# Substitutions in a nanobody directed at isochorismatase

The nanobody covered an acidic surface of isochorismatase, formed by loops and adjoining helical segments. Glutamates and aspartates dominated the patch, interspersed with a few nonpolar residues, a tyrosine and an arginine. All structures and binding outcomes described here were computed, not measured.

Target sequence: MALTLEQLRADVADILGEDPEEIPVDENLVDYGLDSVRLMSLAAAWRRDHGIEVAFADLAEKPALEAWAPLLGVTG

Starting nanobody: QLQLVESGGGLVQAGGSMRLSCAASRNDDISHMGWHRQAPGKQRELVAKIRDDEPKYADSVKGRFTISRDNTKNTVYLQMNSLKVEDTAVYYCAALMRYNYRTYWGQGTQVTVSS

This is the structural model for those sequences.
């Protein structure tokens, strides 16, 4: 089942404890509370729930939703 | 199109105070507004943000800086007290737009704190 941009924003909002309206697509998510533990949890959940294979290092290099979208195969 | 105009920057002695202002050309469809800063050779970092009168701050400025907004939500302010040399940076106003979840930036205003 493909991950949508809206679901991606919702997953990030949930792990950060933020309102989805607060999650930008183009800012560094470290400024919003993202850390390595939370990022590993997201990657594990996406692998488990969506079958997505993505390297942690690739997500950590540019921790922004718009950089992640092509790596995660995000659709609409 | 959203436009953000900063004012209030300049030179200040360490321990001093300064107030920055950011006027937005509109206030509908904004999720939050805030301030970021970029020191020479460093990445831009969030300083403070405010949504519905609820402020949040970077740890490095808590207790020294206060973000607020006026009743129209068109203007946000950053009151900077107990300034340190390490606060020297270009300060950028930012607004997150609800319709596309992208951040729009002002031109920046220089704040220089001298010892």
């Amino acid at each position: 089942m493909a991950l949508t941009l809206e679901q991606l924003r919702a997953d990030v909002a949930d792990i950060l404890g933020e309102d989805p309206e607060e999650i930008p697509v183009d800012e560094n998510l470290v400024d919003y509370g993202l850390d390595s533990v939370r990022l590993m949890s997201l990657a594990a959940a996406w692998r488990r729930d969506h079958g997505i294979e993505v390297a942690f290092a690739d997500l950590a290099e540019k921790p922004a939703l718009e950089a992640w979208a092509p790596l995660l195969g995000v659709t609409g | 199109q959203l436009q953000l105009v900063e004012s209030g920057g300049g030179l200040v002695q360490a321990g001093g105070s300064m107030r920055l202002s950011c006027a937005a050309s509109r206030n509908d469809d904004i999720s939050h507004m805030g301030w970021h800063r970029q020191a020479p050779g460093k990445q831009r970092e969030l300083v403070a943000k405010i949504r519905d009168d609820e402020p949040k701050y970077a740890d490095s400025v808590k207790g020294r800086f206060t973000i607020s907004r006026d009743n129209t939500k068109n203007t946000v302010y950053l009151q900077m007290n107990s300034l340190k040399v390490e606060d020297t940076a270009v300060y950028y106003c930012a607004a997150l737009m609800r319709y596309n979840y992208r951040t729009y930036w002002g031109q920046g205003t220089q704040v220089t704190v001298s010892s």

Residues were numbered sequentially along each chain, not by an antibody scheme. Each mutant carried one substitution in the binder and was compared with the working design, the best sequence up to that point.

## The CDR loops around target Glu21, Glu22 and Val25

Y101D replaced a CDR3 tyrosine that lay against target Arg9 and Glu21 and shared a backbone hydrogen bond with Val25. The prediction was that binding went sharply down. The mutant could not be placed reliably on the target, so its contacts offered no explanation.

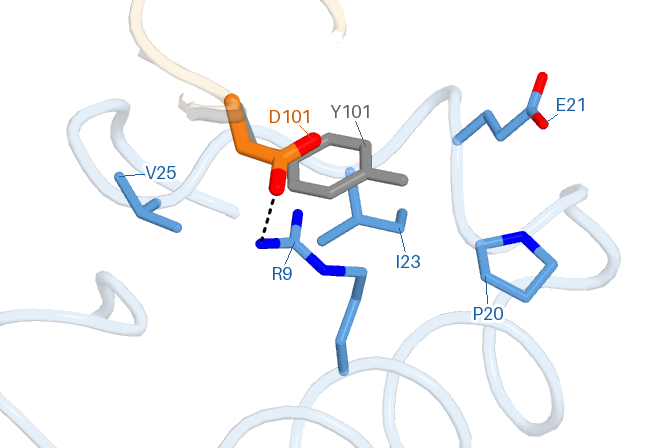
Y101D is shown with the old side chain in gray, the new one in orange, and target residues including Arg9, Glu21 and Val25 in blue. Each close-up shows one of several predicted models, with close polar atoms joined by dashes; the text follows the consensus of the predictions, so the two can differ.

R51Q altered a CDR2 arginine that formed salt bridges with target Asp19, Glu21 and Glu22. It rendered the binder neither more nor less potent in the model and was not retained. The glutamine hydrogen-bonded to Glu22 and rested against it, suggesting that a long, neutral polar side chain could stand in for the charge.

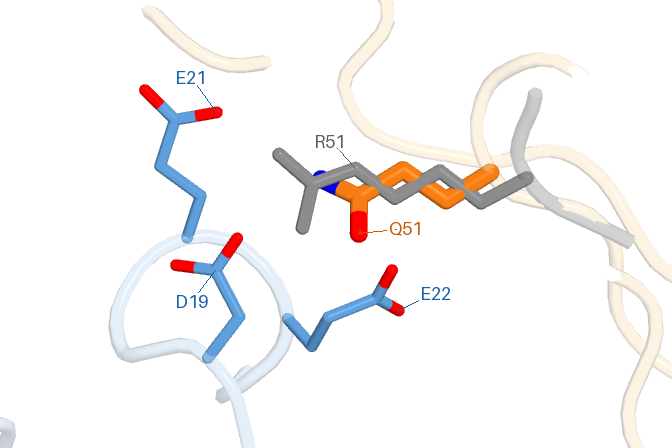
R51Q is shown beside target Asp19, Glu21 and Glu22.

N100V changed a CDR3 asparagine that only grazed target Val25. It made predicted binding essentially no different, and asparagine was kept. Valine was just as peripheral, which probably left it little opportunity to bury its nonpolar surface.

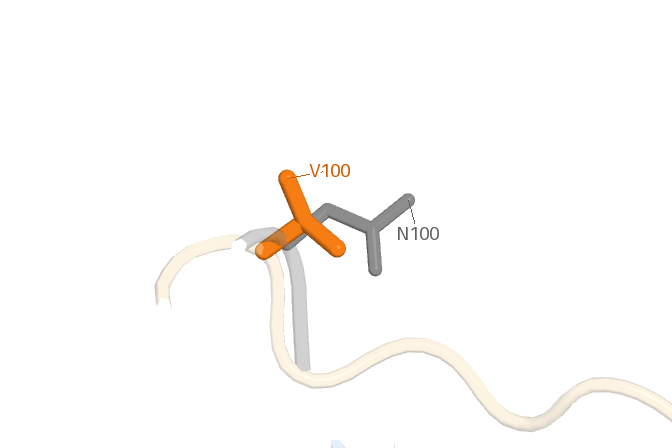
N100V is shown with no target residue near enough to draw.

N100S exchanged the same asparagine, on the fringe of target Val25, for serine. Should this substitution be made, the calculation indicated, recognition of the target would deteriorate. Serine also only brushed Val25, so the contacts did not account for the loss.

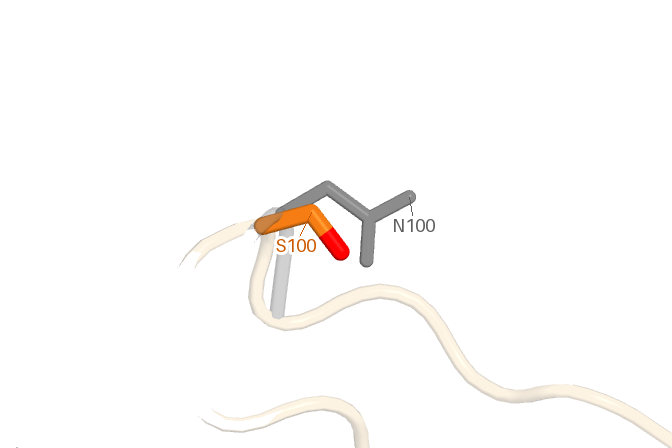
N100S is shown without target residues, none being close enough.

K49W replaced a CDR2 lysine that paired with target Glu22 and leaned on Tyr32. The computed call was a steep fall in binding, and no dependable bound arrangement emerged. Tryptophan could not supply a salt bridge, and its rigid ring may have been difficult to accommodate.

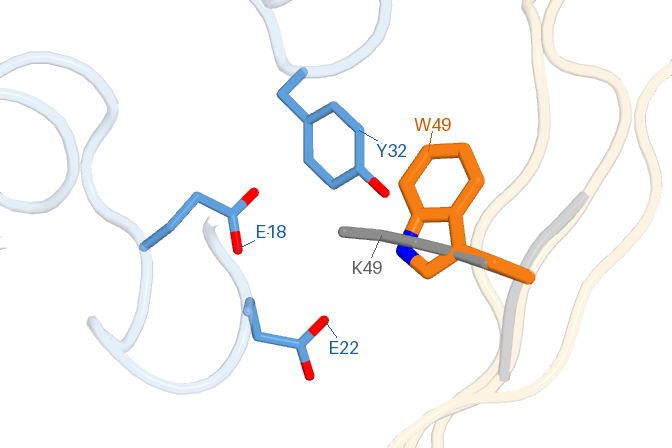
K49W is overlaid on the earlier design's pose, near target Glu18, Glu22 and Tyr32.

R98Y changed a CDR3 arginine that formed a salt bridge with target Glu21. It rendered the binder more potent in the prediction, and this mutant became the working design. The tyrosine lay against Glu21. Exposed salt bridges often contribute little because water competes for both charges, so covering the glutamate with a ring may have been worth more.

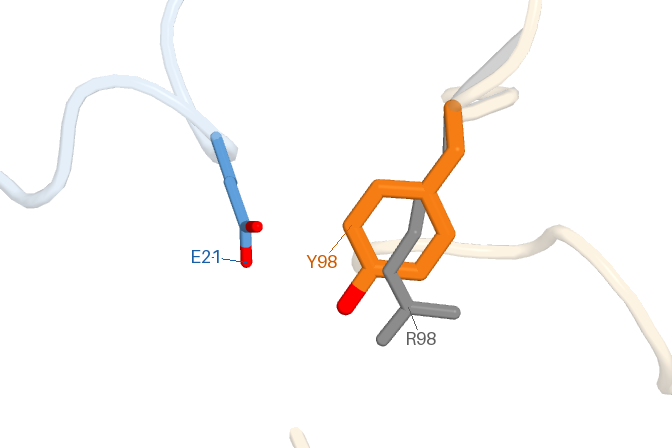
R98Y is shown next to target Glu21.

K49R substituted arginine for the CDR2 lysine, which in the working design paired with target Glu18 and Glu22. It made modelled binding stronger and was carried forward with R98Y. Arginine preserved those salt bridges and also contacted target Tyr32, as did binder Leu46, although binder His32 lost its hydrogen bond to Glu22. The flat guanidinium group probably suited a site with both carboxylates and an aromatic ring.

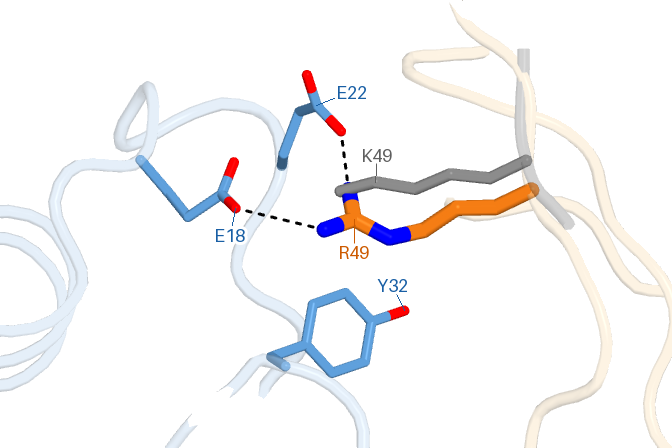
K49R is shown among target Glu18, Glu22 and Tyr32.

## CDR3 and CDR1 along the target's Glu21 to Tyr32 segment

R102Y replaced a CDR3 arginine that rested on target Val25 and Asp26 and formed salt bridges with Asp26 and Glu66. With this substitution, recognition was expected to deteriorate. Tyrosine maintained the packing but not the ionic pairs. Charge therefore appeared to matter more here than at binder position 98.

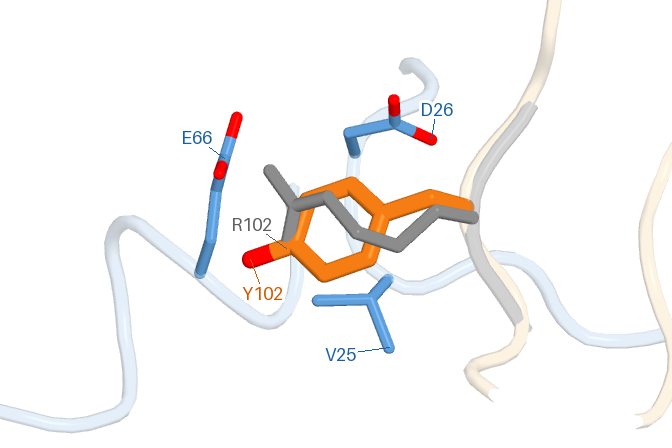
R102Y is shown with target Val25, Asp26 and Glu66.

T103W altered a CDR3 threonine that hydrogen-bonded to target Asp26 and Glu27, sat against Glu27, and also held Asp26 through its backbone. The prediction put binding far down. No credible complex was obtained, plausibly because the large indole could neither fit the threonine's space nor reproduce its hydrogen bonds.

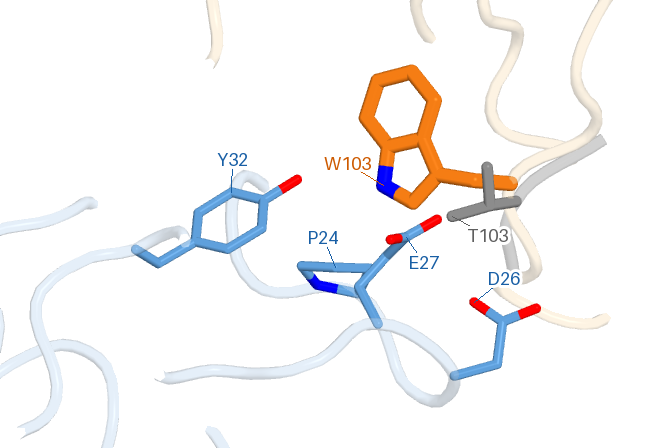
T103W is shown with target Pro24, Asp26, Glu27 and Tyr32.

H32R changed a CDR1 histidine that contacted target Glu22 and Tyr32 and hydrogen-bonded to the latter. It was computed to render the binder less potent. Arginine kept the interactions with Tyr32, bonded to the Glu22 backbone, and added salt bridges with Glu22 and Glu27. These apparently favorable contacts left the decline unexplained, although confining a long, charged side chain may have carried a cost.

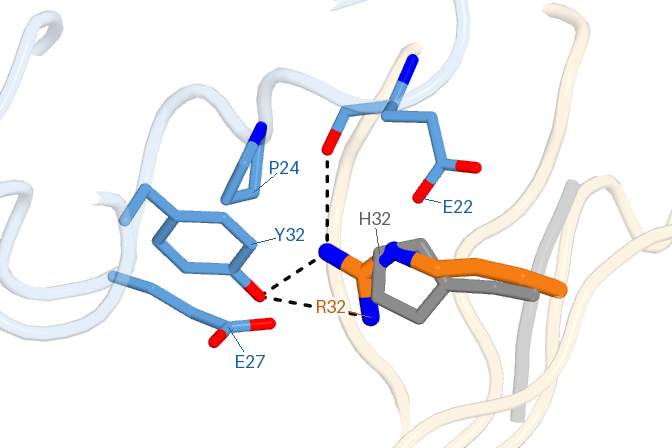
H32R is shown near target Glu22, Pro24, Glu27 and Tyr32.

T103K put lysine in place of the threonine bonded to target Asp26 and Glu27. It made predicted binding much weaker. The backbone bond to Asp26 and the packing against Glu27 survived, but the side chain now hydrogen-bonded to target Tyr32 instead of the acids. Binder Trp105 gained contact with Glu27, while binder His32 and His36 lost their hydrogen bonds to Tyr32 and Glu27, respectively. Complementary charge apparently could not compensate for disturbing this polar network.

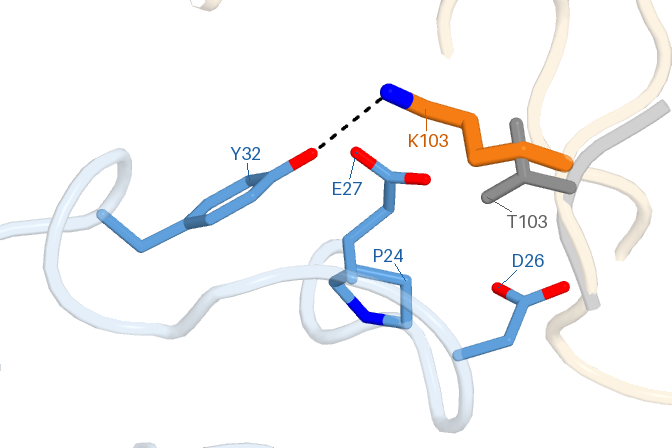
T103K is shown beside target Pro24, Asp26, Glu27 and Tyr32.

S31V replaced a CDR1 serine that hydrogen-bonded to the backbone of target Glu21. With valine in place, recognition was predicted to improve, and the substitution joined the working design. Valine nestled against Glu21, and binder His32 regained its hydrogen bond to target Glu22. The added packing and the restored neighboring bond likely outweighed the bond that serine had supplied.

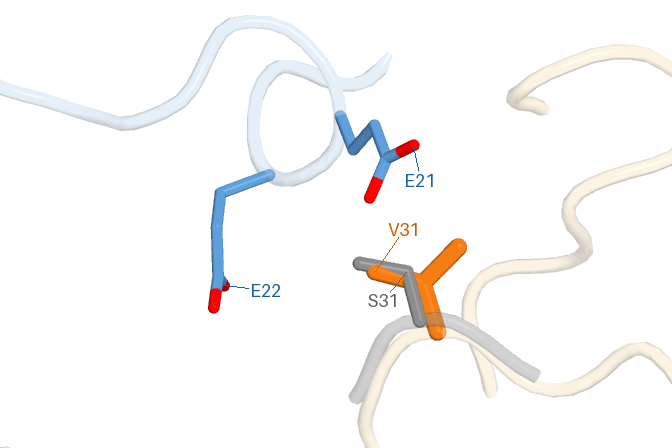
S31V is shown with target Glu21 and Glu22.

## CDR2 at the acidic cluster

R49I changed the arginine that paired with target Glu18 and Glu22 and lay against Tyr32. The computed call was that binding went down. Isoleucine scarcely reached Glu22, and packing against that residue shifted from binder His32 to Val31. Together with the lysine and tryptophan results, this suggested that position 49 needed both reach and positive charge.

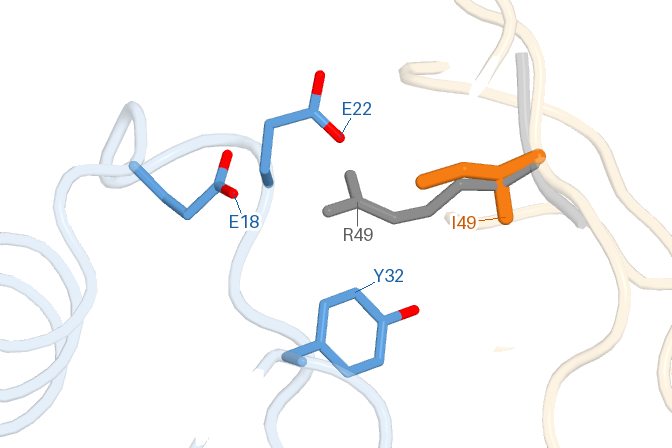
R49I is shown facing target Glu18, Glu22 and Tyr32.

R51N replaced the arginine that formed salt bridges with target Asp19, Glu21 and Glu22. It rendered the modelled binder less potent. Asparagine touched and hydrogen-bonded to Glu22, as glutamine had, and binder Val31 also gained contact with Glu22. The contacts thus did not explain why the two amides fared differently; asparagine's shorter reach or the changed working design may have contributed.

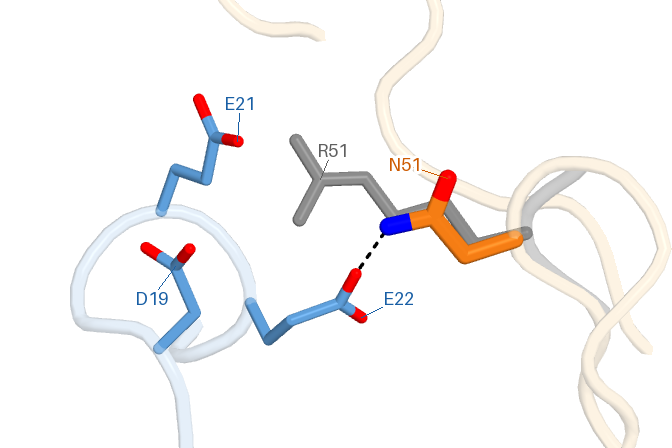
R51N is shown near target Asp19, Glu21 and Glu22.

## CDR3 around target Pro24 and Val25

Y101D was applied to the current working design, in which the tyrosine still contacted target Arg9 and Glu21 and bonded to the Val25 backbone. Recognition was predicted to continue about unaltered, and tyrosine stayed. Aspartate kept the backbone bond and the Arg9 contact and added a salt bridge with Arg9, while binder Thr103 lost a hydrogen bond to target Asp26. The same substitution had been very damaging in the starting sequence. The intervening substitutions may together have steadied the interface enough to tolerate it, but none could be credited individually.

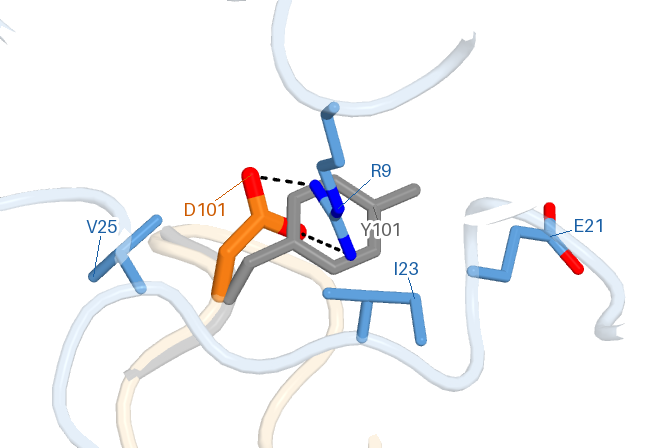
Y101D is shown with target Arg9, Glu21, Ile23 and Val25.

T103Y exchanged the threonine that engaged target Asp26 and Glu27 for tyrosine. It made computed binding far weaker. The ring contacted target Pro24, Glu27 and Tyr32 and hydrogen-bonded to Tyr32, and binder Trp105 met Glu27. However, the threonine's hydrogen bonds disappeared, and binder His32 lost its hold on target Tyr32 and its packing against Glu22. As with tryptophan and lysine, the side chain was probably too large for the site.

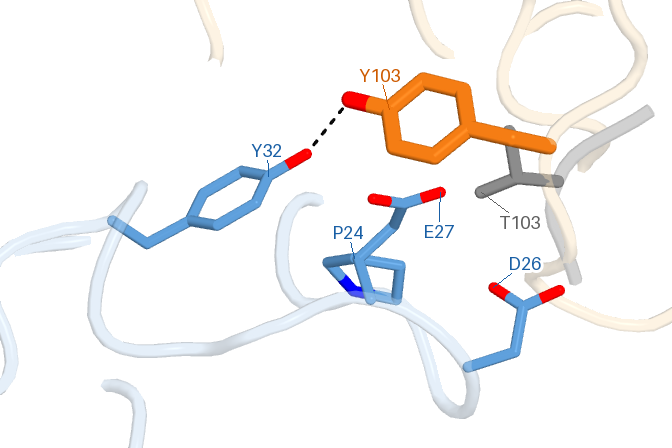
T103Y is shown among target Pro24, Asp26, Glu27 and Tyr32.

L96Y altered a CDR3 leucine seated against target Glu22 and Pro24. The prediction had binding down by a wide margin. Tyrosine kept that packing, extended it to Ile23, and hydrogen-bonded to the Glu21 and Ile23 backbones, while binder Tyr101 gained contact with target Val25. Binder Val31, however, lost contact with Glu21. Binder His32 no longer packed against target Tyr32, and its bond to Glu22 moved to that residue's backbone. The larger ring seemed to make its contacts at the expense of CDR1.

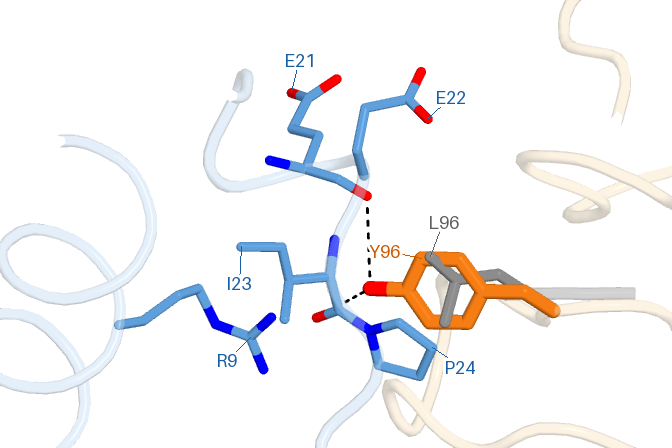
L96Y is shown with target Arg9, Glu21, Glu22, Ile23 and Pro24.

## The whole interface

The best design combined S31V, K49R and R98Y. It was predicted to bind far better than the starting nanobody, and its interface was modelled with confidence.

Final sequence: QLQLVESGGGLVQAGGSMRLSCAASRNDDIVHMGWHRQAPGKQRELVARIRDDEPKYADSVKGRFTISRDNTKNTVYLQMNSLKVEDTAVYYCAALMYYNYRTYWGQGTQVTVSS

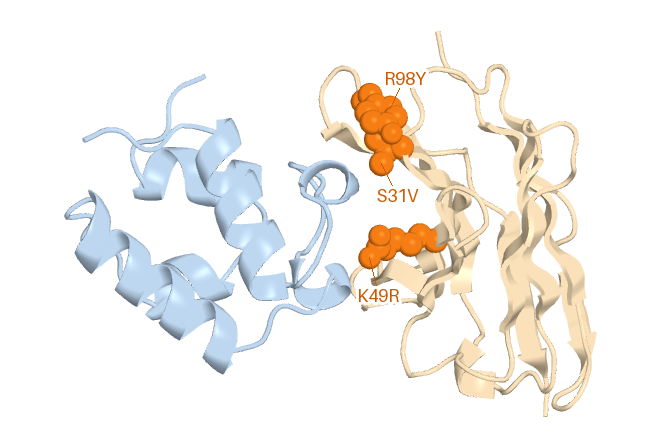
The final complex is shown with the target in pale blue, the binder in pale orange, and the side chains that differ from the start as orange spheres.

The predictions favored positive charge at particular binder positions: arginine at 49, facing target Glu18 and Glu22, and at 102, facing Asp26 and Glu66. Arginine also suited position 51, where glutamine was tolerated in the starting sequence. Around target Glu21, they preferred packing from binder Val31 and Tyr98 to the polar contacts those residues replaced.

They also favored compact Thr103 against target Asp26 and Glu27, Leu96 against target Glu22 and Pro24, and His32 against target Glu22 and Tyr32. Tyrosine was the safer choice at binder position 101, whose backbone paired with target Val25. Binder His36, Leu46 and Lys56 made further contacts but were not varied.

The predictions argued against larger side chains at binder positions 32, 96 and 103, loss of charge at 49 or 102, asparagine at 51 and serine at 100. Even on this acidic surface, they favored preserving the fit of neighboring residues over simply adding positive charge or contacts.